The target was a YbjN domain-containing protein from Bradyrhizobium, and the starting design was a 68-residue minibinder.

Target sequence: MSEIITKLTIEGLRDSFQNVGYRVETLTDPIANTTYLRSATAGLGFEIRPGNQLVGEEQSFVDAALVTTLQVQGELPLDLVNHWNTTRRFGRLQFSQPFLLFCLDVSVAGGVAPNFVRAQIEVWDRLVQELIAYLREELPKIVARNGAAAAPQPGAPAQQPAHEHAAEAGSVPTIQ

Starting design: MKLFEDKKNRISDYEGKLSEKVEKFIEKFNKDIDEMNKNEEYEYVPIAEYYDEETDSVFYILAMRYKD

Predicted starting complex, target first:
């Protein structure tokens, strides 16, 4: 009989990542007195942080966040963040000076199949690779566009990102 | 850092002259990253760098990775 997963623990998350082949380090934040995990994929470090605690269960959580934190030195073009979020699903990009955060939330609220967490780990690995490609390939286009767009007030929504987005995503968001 | 060894849009690829403002920023960045990387557990490595000629500005995106 398949069991439904309704909660997460740090140990369970660690085991899930280790079973897929990740090196995982368990850390404690001495200020917040919380335990979290640290790992890496595609050459980028990331953290696995427990989320909302279950009522009456001190070390069990309804969700966790996968977070890679990048640091920006200098003046980041603001459209970098918005362009990712409007052209990609899953994995949100946020800028909080000086940190550029890339996050995926994993929730088991309502119950999930036993293989759900492994599937989310695979999604995370793909998302991090997509982010790396985005930073390498889309950033110059965004900077050039911002230079052009700073001049007049174009009424042109100009570009549906129909062709250049998301080889990985498959589905094109048709927000129009 | 090996994922970004062949970084596109590196400042060294810019063929024009950089302003004194930008050159001072780069000098400060290099000092700052050397100081940040004295930590024994992790290091910050540049994974993107870019010069915006229109605004005469430069930025770096740093990834954290763990030292062994």
């Amino acid at each position: 009989m398949s069991e439904i997963i309704t909660k997460l623990t740090i140990e369970g998350l660690r085991d899930s990542f280790q079973n897929v082949g990740y090196r995982v380090e368990t850390l404690t934040d001495p200020i917040a007195n919380t335990t979290y995990l640290r790992s890496a994929t595609a050459g980028l470090g990331f953290e696995i942080r427990p989320g909302n605690q279950l009522v009456g269960e001190e070390q069990s959580f309804v969700d966790a966040a996968l977070v890679t934190t990048l640091q920006v030195q200098g003046e980041l073009p603001l459209d970098l963040v918005n362009h990712w979020n409007t052209t990609r699903r899953f994995g949100r990009l946020q800028f909080s000076q000086p940190f550029l955060l890339f996050c995926l939330d994993v929730s088991v609220a309502g119950g999930v199949a036993p293989n759900f967490v492994r599937a989310q780990i695979e999604v995370w690995d793909r998302l991090v690779q997509e982010l790396i490609a985005y930073l390498r390939e889309e950033l110059p286009k965004i900077v050039a566009r911002n230079g052009a767009a700073a001049a007049p007030q174009p009424g042109a929504p100009a570009q549906q990102p129909a062709h250049e987005h998301a080889a990985e995503a498959g589905s094109v968001p048709t927000i129009q | 850092m090996k994922l970004f060894e062949d970084k596109k849009n590196r400042i060294s690829d810019y063929e024009g002259k950089l302003s004194e403002k930008v050159e001072k920023f780069i000098e400060k960045f290099n000092k700052d990253i050397d100081e940040m990387n004295k930590n024994e557990e992790y290091e910050y490595v540049p994974i993107a760098e870019y010069y915006d000629e229109e605004t005469d500005s430069v930025f770096y995106i740093l990834a954290m990775r763990y030292k062994d």

All structures here were computed, and every binding outcome was judged from those models rather than measured.

The binder's second strand lay against the target's sheet, with Tyr60, Leu62 and Met64 making backbone hydrogen bonds to target Gln73, Gln71 and Gly45 respectively. Binder Ile47 and Ile61 rested on target Leu70, and Phe59 covered the target's Gly74–Pro77 loop. Binder Leu3, Asn9, Tyr50 and Asp52 met the target's helical stretch from Ile132 to Val143, while Phe25 and Phe29, in the binder's first helix, leaned on target Gln73. This design was the first lead.

## Candidate 1: Y60F

Y60F removed the hydroxyl from Tyr60, whose backbone paired with target Gln73. Predicted binding, given this edit, stayed about level, and the lead was unchanged. Phe60 kept the backbone bond, which needs no hydroxyl. Binder Ala48 and Ile61 also reached target Leu135, and Ile47 gained a backbone hydrogen bond to target Arg136, without clear benefit.

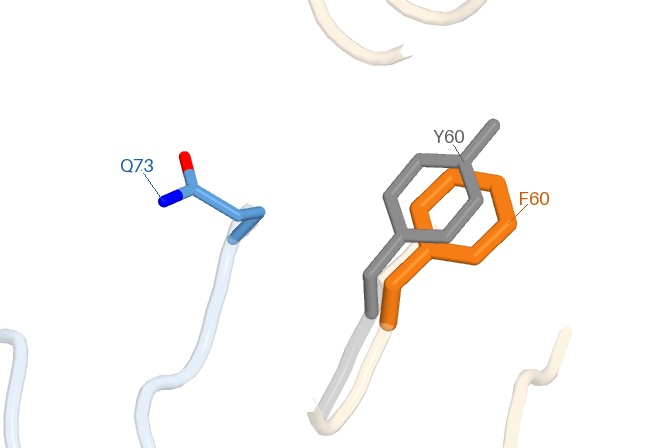
Y60F beside target Gln73, with the old side chain gray, the new one orange and the target blue. In every panel, a dashed line is a polar contact in that particular model; the text counts only contacts that most of the models share.

## Candidate 2: N9Y and S57R

N9Y enlarged a loop residue resting on target Pro140, and S57R lengthened a second-strand residue that grazed target Glu75. Relative to the current lead, the pair made a far poorer predicted binder and was discarded. No reliable pose emerged, so neither contacts nor individual blame could be assigned.

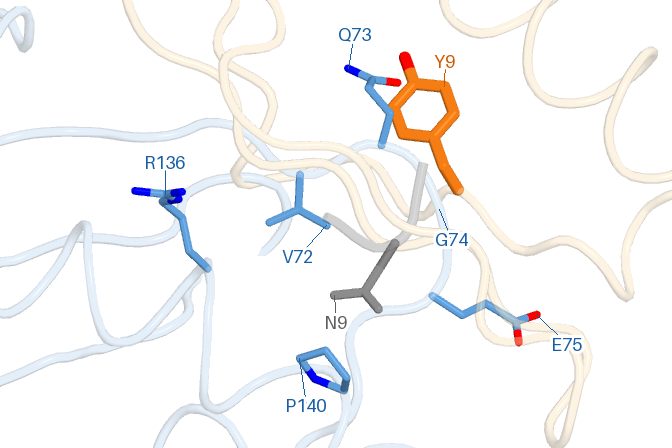
N9Y, overlaid on the earlier design's pose, with target Val72 to Glu75, Arg136 and Pro140.

## Candidate 3: Y44H

Y44H put a smaller ring in the first strand, where Tyr44 brushed target Gln71. Under this edit, modelled affinity held steady, and Tyr44 stayed. His44 was equally peripheral, which probably explained the tolerance, and binder Tyr66 added contact with target Gly45.

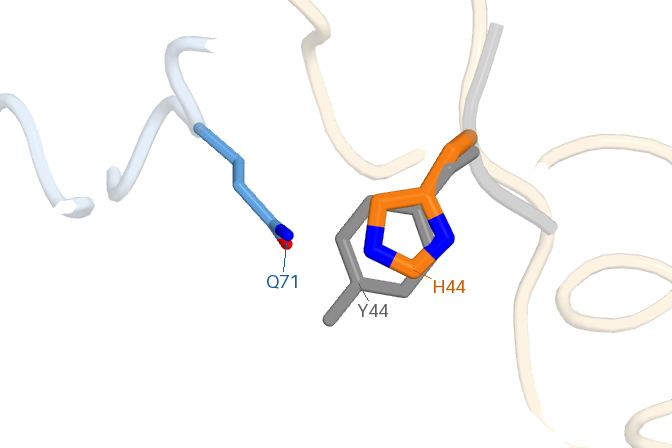
Y44H beside target Gln71.

## Candidate 4: A48V

A48V enlarged Ala48, a first-strand residue with no consistent target contact. Predicted binding rose, and this candidate became the current lead. Val48 settled against target Leu135 and Leu139. Its extra methyl groups probably filled space beside these helical leucines, and its branched shape generally suits a strand.

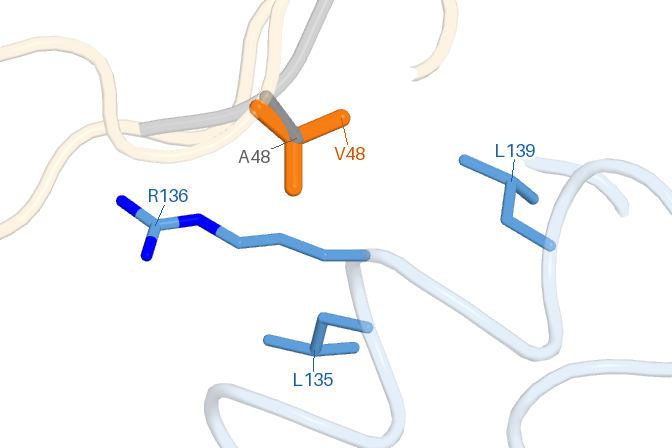
A48V with target Leu135, Arg136 and Leu139.

## Candidate 5: P46I

P46I replaced Pro46, which sat in the first strand without lasting target contact. Relative to the current lead, it made a much poorer binder in the prediction and was dropped. The complex could not be placed with confidence. Proline restricts the backbone, so it may have held a shape the neighboring interface residues needed.

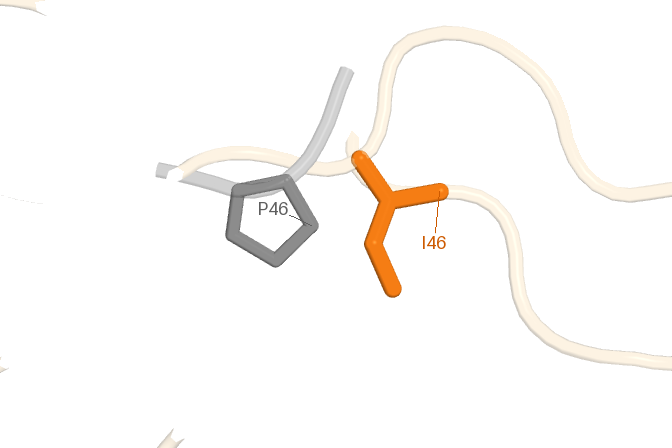
P46I, with no target residue near enough to draw.

## Candidate 6: I47L and L62I

I47L altered a first-strand residue that touched target Leu70 and made a backbone hydrogen bond to Arg136. L62I altered the second-strand partner of target Gln71. Under these edits, computed affinity held steady, and neither was kept. Leu47 touched target Ile132 instead, while Ile62 preserved the strand pairing and lay against Gln71 and Gln73. The swaps seemed to trade comparable contacts.

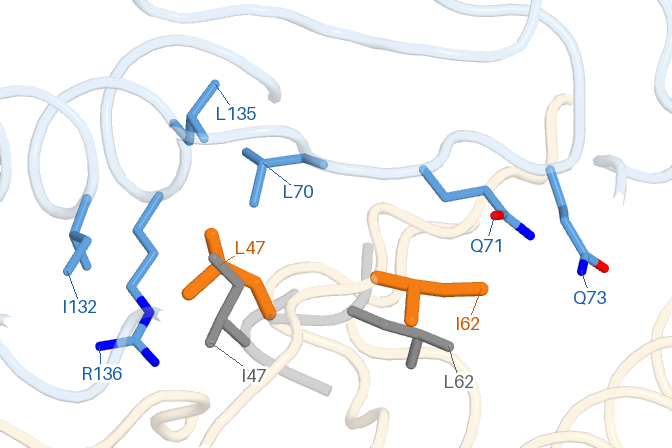
I47L and L62I with target Leu70, Gln71, Gln73, Ile132, Leu135 and Arg136.

## Candidate 7: F29N

F29N exchanged a first-helix ring lying on target Gln73 for a small amide. Expected binding stayed level, so Phe29 remained. Asn29 still reached Gln73, suggesting that this polar partner did not require a ring, although binder Ile47 lost contact with target Leu70.

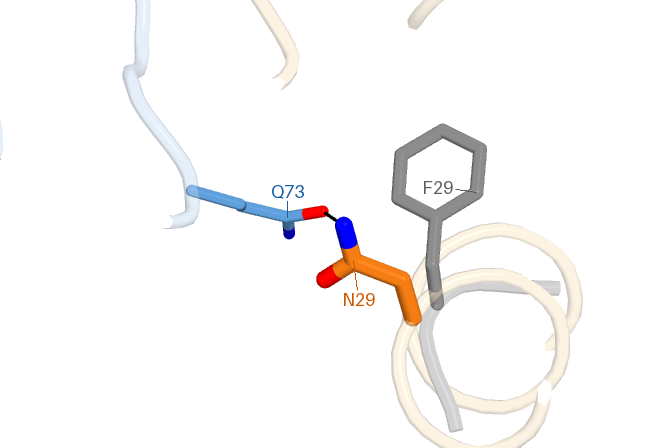
F29N beside target Gln73.

## Candidate 8: N39Q

N39Q lengthened a loop residue that had no regular target partner. Relative to the current lead, it gave an equivalent predicted binder and was not adopted. Gln39 found no partner either, consistent with a mild change outside the interface.

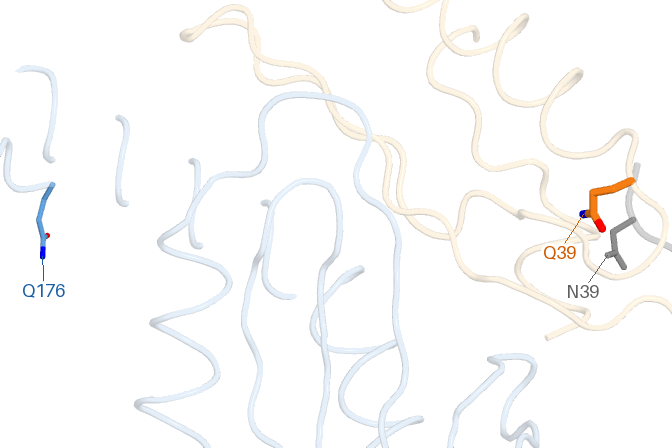
N39Q with target Gln176.

## Candidate 9: V58K

V58K placed a charge in the second strand, where Val58 only skimmed target Gln73, Gly74 and Glu75. Under this edit, predicted affinity went down sharply, and Val58 was retained. There was no dependable pose to inspect. Since valine had offered the target so little, it may have been supporting the binder's own fold.

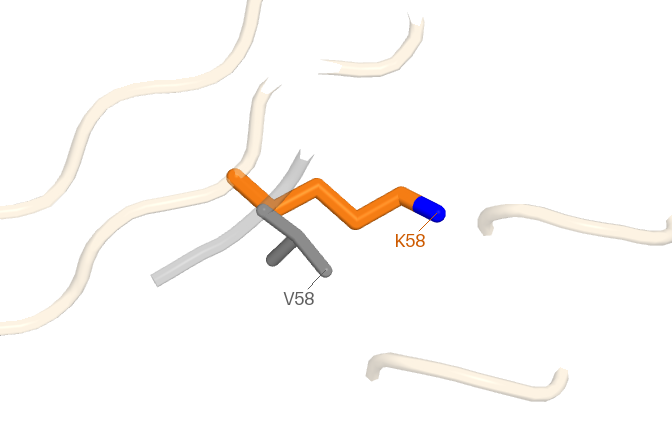
V58K, with no target residue within drawing range.

## Candidate 10: Y60L

Y60L removed the ring of Tyr60, which in the current lead both paired with and lay against target Gln73. Modelled binding dropped, and the edit was rejected. Leu60 kept both interactions, but the pose moved. Binder Phe25 left target Gln73 and Phe59 left Gly74, while binder Leu3 and Phe4 met target Ala42 to Leu44. Tyrosine may have helped seat the binder near the Gly74 loop.

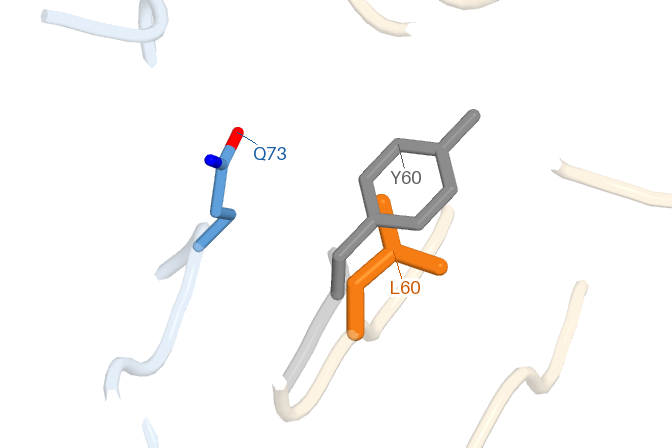
Y60L beside target Gln73.

## Candidate 11: D52I

D52I made the first-strand residue touching target Val143 hydrophobic. Relative to the current lead, the binder was predicted to be equivalent, and Asp52 stayed. Ile52 met the same valine, with a few contacts gained or lost elsewhere. The site may have been too exposed to reward a nonpolar side chain.

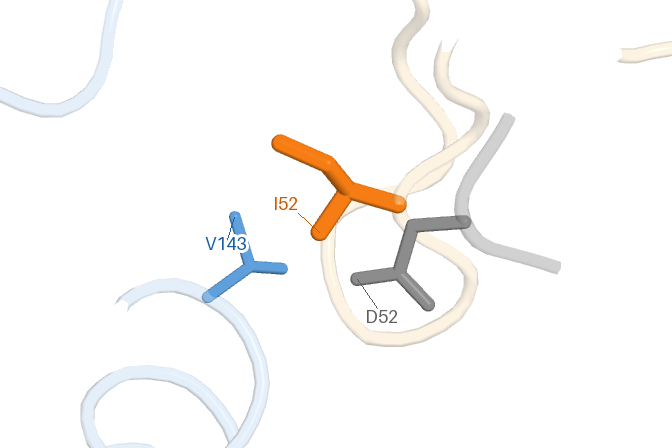
D52I beside target Val143.

## Candidate 12: A63N

A63N put an amide in the second strand, where Ala63 rested on target Leu44. Under this edit, computed affinity went down, and the lead stood. Asn63 still touched Leu44, so no lost contact explained the decline. A larger, polar group was plausibly a poor match for that hydrophobic neighbor.

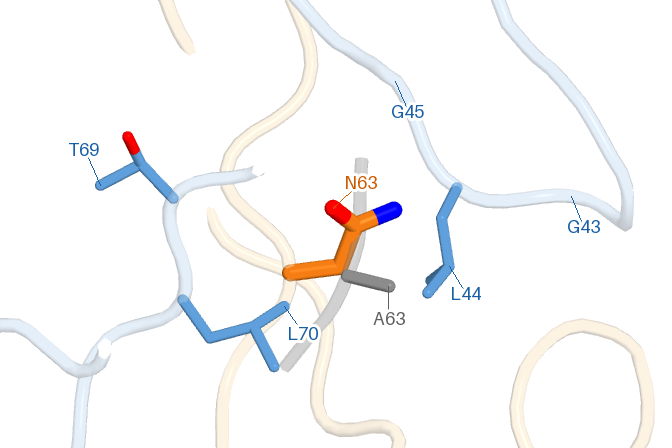
A63N with target Gly43, Leu44, Gly45, Thr69 and Leu70.

## Candidate 13: K7E

K7E reversed the charge of a loop residue with no stable target contact. Predicted binding stayed level, and the edit was set aside. Glu7 only grazed target Arg136, apparently too loosely for the opposite charges to help. Binder Leu3 also picked up target Leu44.

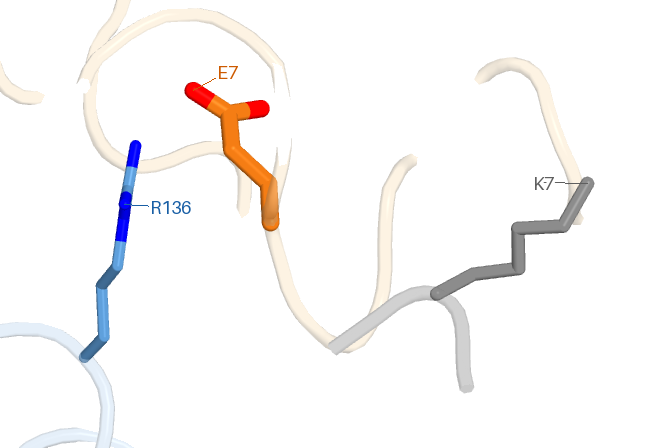
K7E near target Arg136, with the old binder overlaid on the new pose.

## Candidate 14: F59V

F59V shrank Phe59, which spread from the second strand across target Gly74 to Pro77 and Leu139. Relative to the current lead, it made a better predicted binder and was carried forward. Val59 kept only Leu139, while binder Leu3 gained target Ala42 and Gln129, and binder Phe4 gained Gly43. A compact, strand-favoring residue may have let the whole binder settle more comfortably.

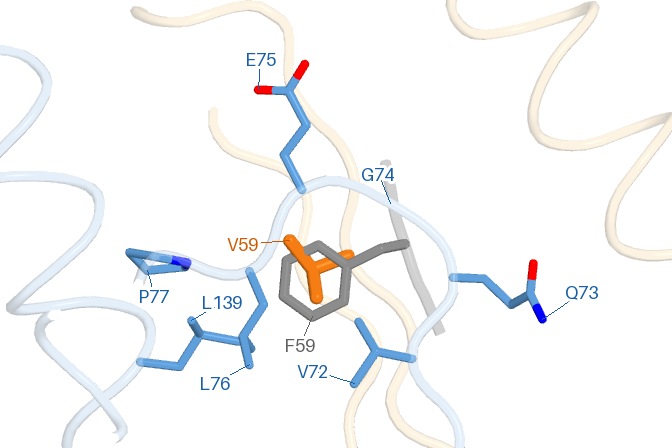
F59V with target Val72 to Pro77 and Leu139.

## Candidate 15: M1I and V59Q

M1I changed the terminal residue touching target Ala42, and V59Q made the contact with target Leu139 polar. Under the pair, expected affinity went down, and neither was kept. Ile1 had no lasting contact, Gln59 merely brushed target Gln73, Glu75, Leu139 and Val143, and binder Glu5 lost a backbone hydrogen bond to target Arg136. Weaker nonpolar packing at either edited site could have been responsible.

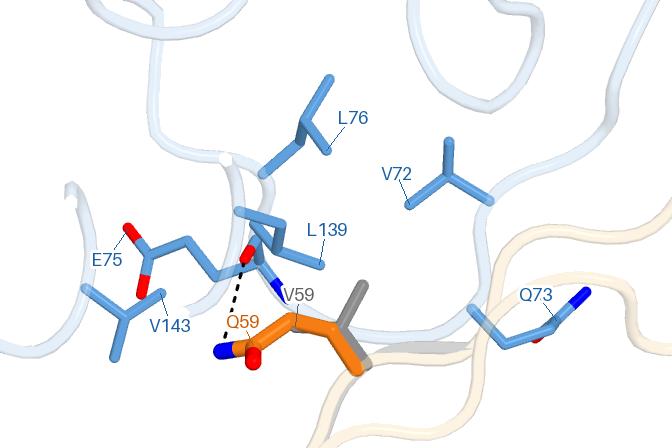
V59Q with target Val72, Gln73, Glu75, Leu76, Leu139 and Val143.

## Candidate 16: Y60F

Y60F again removed the hydroxyl from the partner of target Gln73, now in a binder carrying Val48 and Val59. Predicted binding dropped, and Tyr60 stayed. Phe60 held its local contacts, but binder Met1, Glu5 and Phe25 lost theirs with target Ala42, Arg136 and Gly74 respectively. As the same edit had been neutral earlier, the hydroxyl's value seemed indirect and dependent on the surrounding sequence.

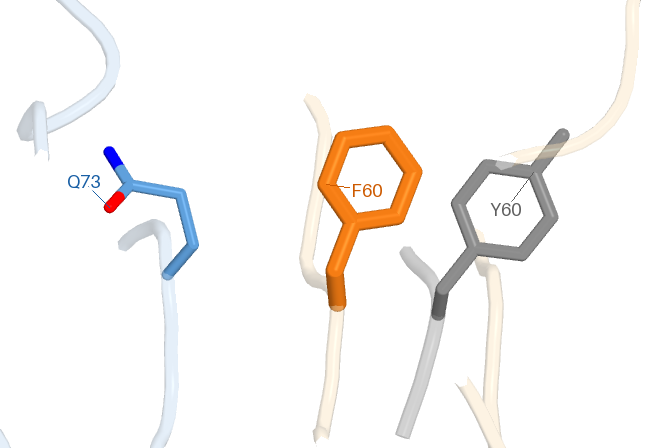
Y60F with target Gln73.

## Candidate 17: F25A and A63G

F25A removed a first-helix ring lying on target Gln73 and Gly74, and A63G removed the methyl touching target Leu44. Relative to the current lead, the pair made a better modelled binder, which became the new lead. Ala25 lost contact, and Gly63 only skimmed target Leu44 and Leu70. Although some other contacts went too, binder Phe29 gained a backbone hydrogen bond to target Gln73, Ile33 leaned on that same residue, and binder Tyr44 hydrogen-bonded to target Gln71. Less bulk may have allowed the helix to reseat, but neither edit was tested alone.

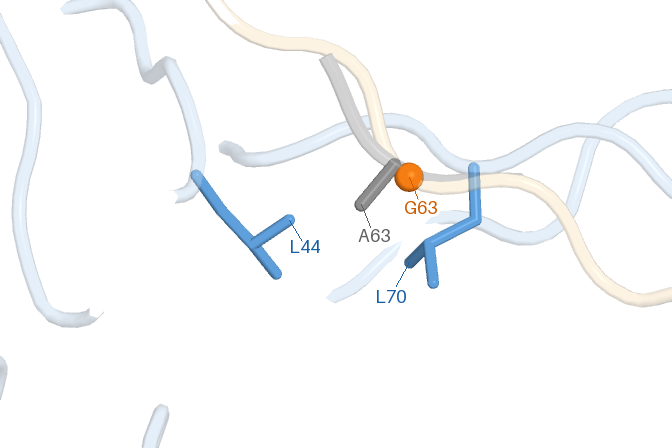
A63G with target Leu44 and Leu70.

## Candidate 18: M64K

M64K introduced a charge at Met64, a second-strand residue that paired with and rested on target Gly45. Under this edit, predicted affinity held steady, and Met64 remained. Lys64 lost the packing, and binder Met1 left target Gly43, but the backbone bond survived and was probably the more important interaction.

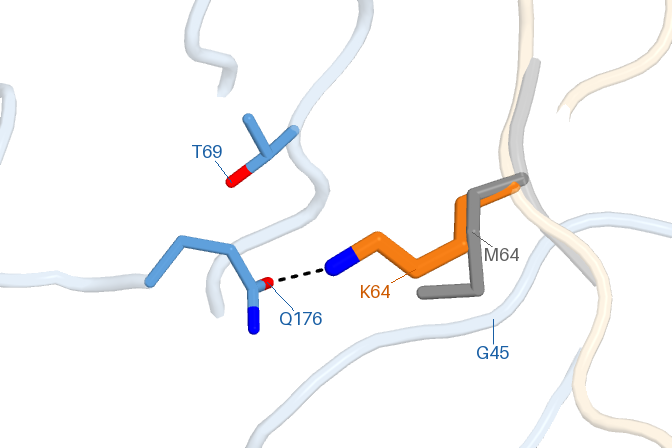
M64K with target Gly45, Thr69 and Gln176.

## The resulting design

The best design was candidate 17, carrying F25A, A48V, F59V and A63G. It was predicted to bind far better than the start, with a confidently modelled interface.

Final sequence: MKLFEDKKNRISDYEGKLSEKVEKAIEKFNKDIDEMNKNEEYEYVPIVEYYDEETDSVVYILGMRYKD

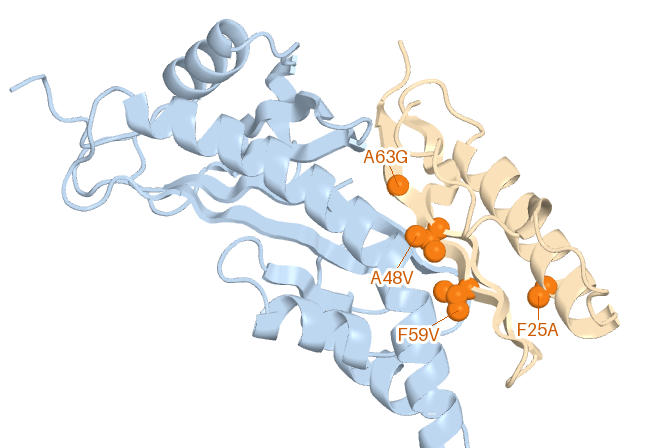
The whole final complex, with the target pale blue, the binder pale orange and side chains that differ from the start as orange spheres.

The predictions favored a binder strand paired through positions 60, 62 and 64 with target Gln73, Gln71 and Gly45. Beside it, binder Ile47, Val48, Tyr50 and Ile61 covered the hydrophobic surface formed by target Leu70, Leu76, Leu135 and Leu139. Binder Phe29, Ile33 and Tyr44 engaged the target's two glutamines, while at the edges binder Asn9 hydrogen-bonded to the backbone of target Arg136 and binder Glu41 formed a salt bridge with target Arg38.

The models preferred compact hydrophobic residues at binder positions 48 and 59, tyrosine at 60, and small residues at 25 and 63, those two as a pair. They tolerated the substitutions tried at 7, 29, 39, 44, 52 and 64. They argued against isoleucine for Pro46, lysine for Val58, leucine at 60 and asparagine at 63, and against the combinations of N9Y with S57R and M1I with V59Q.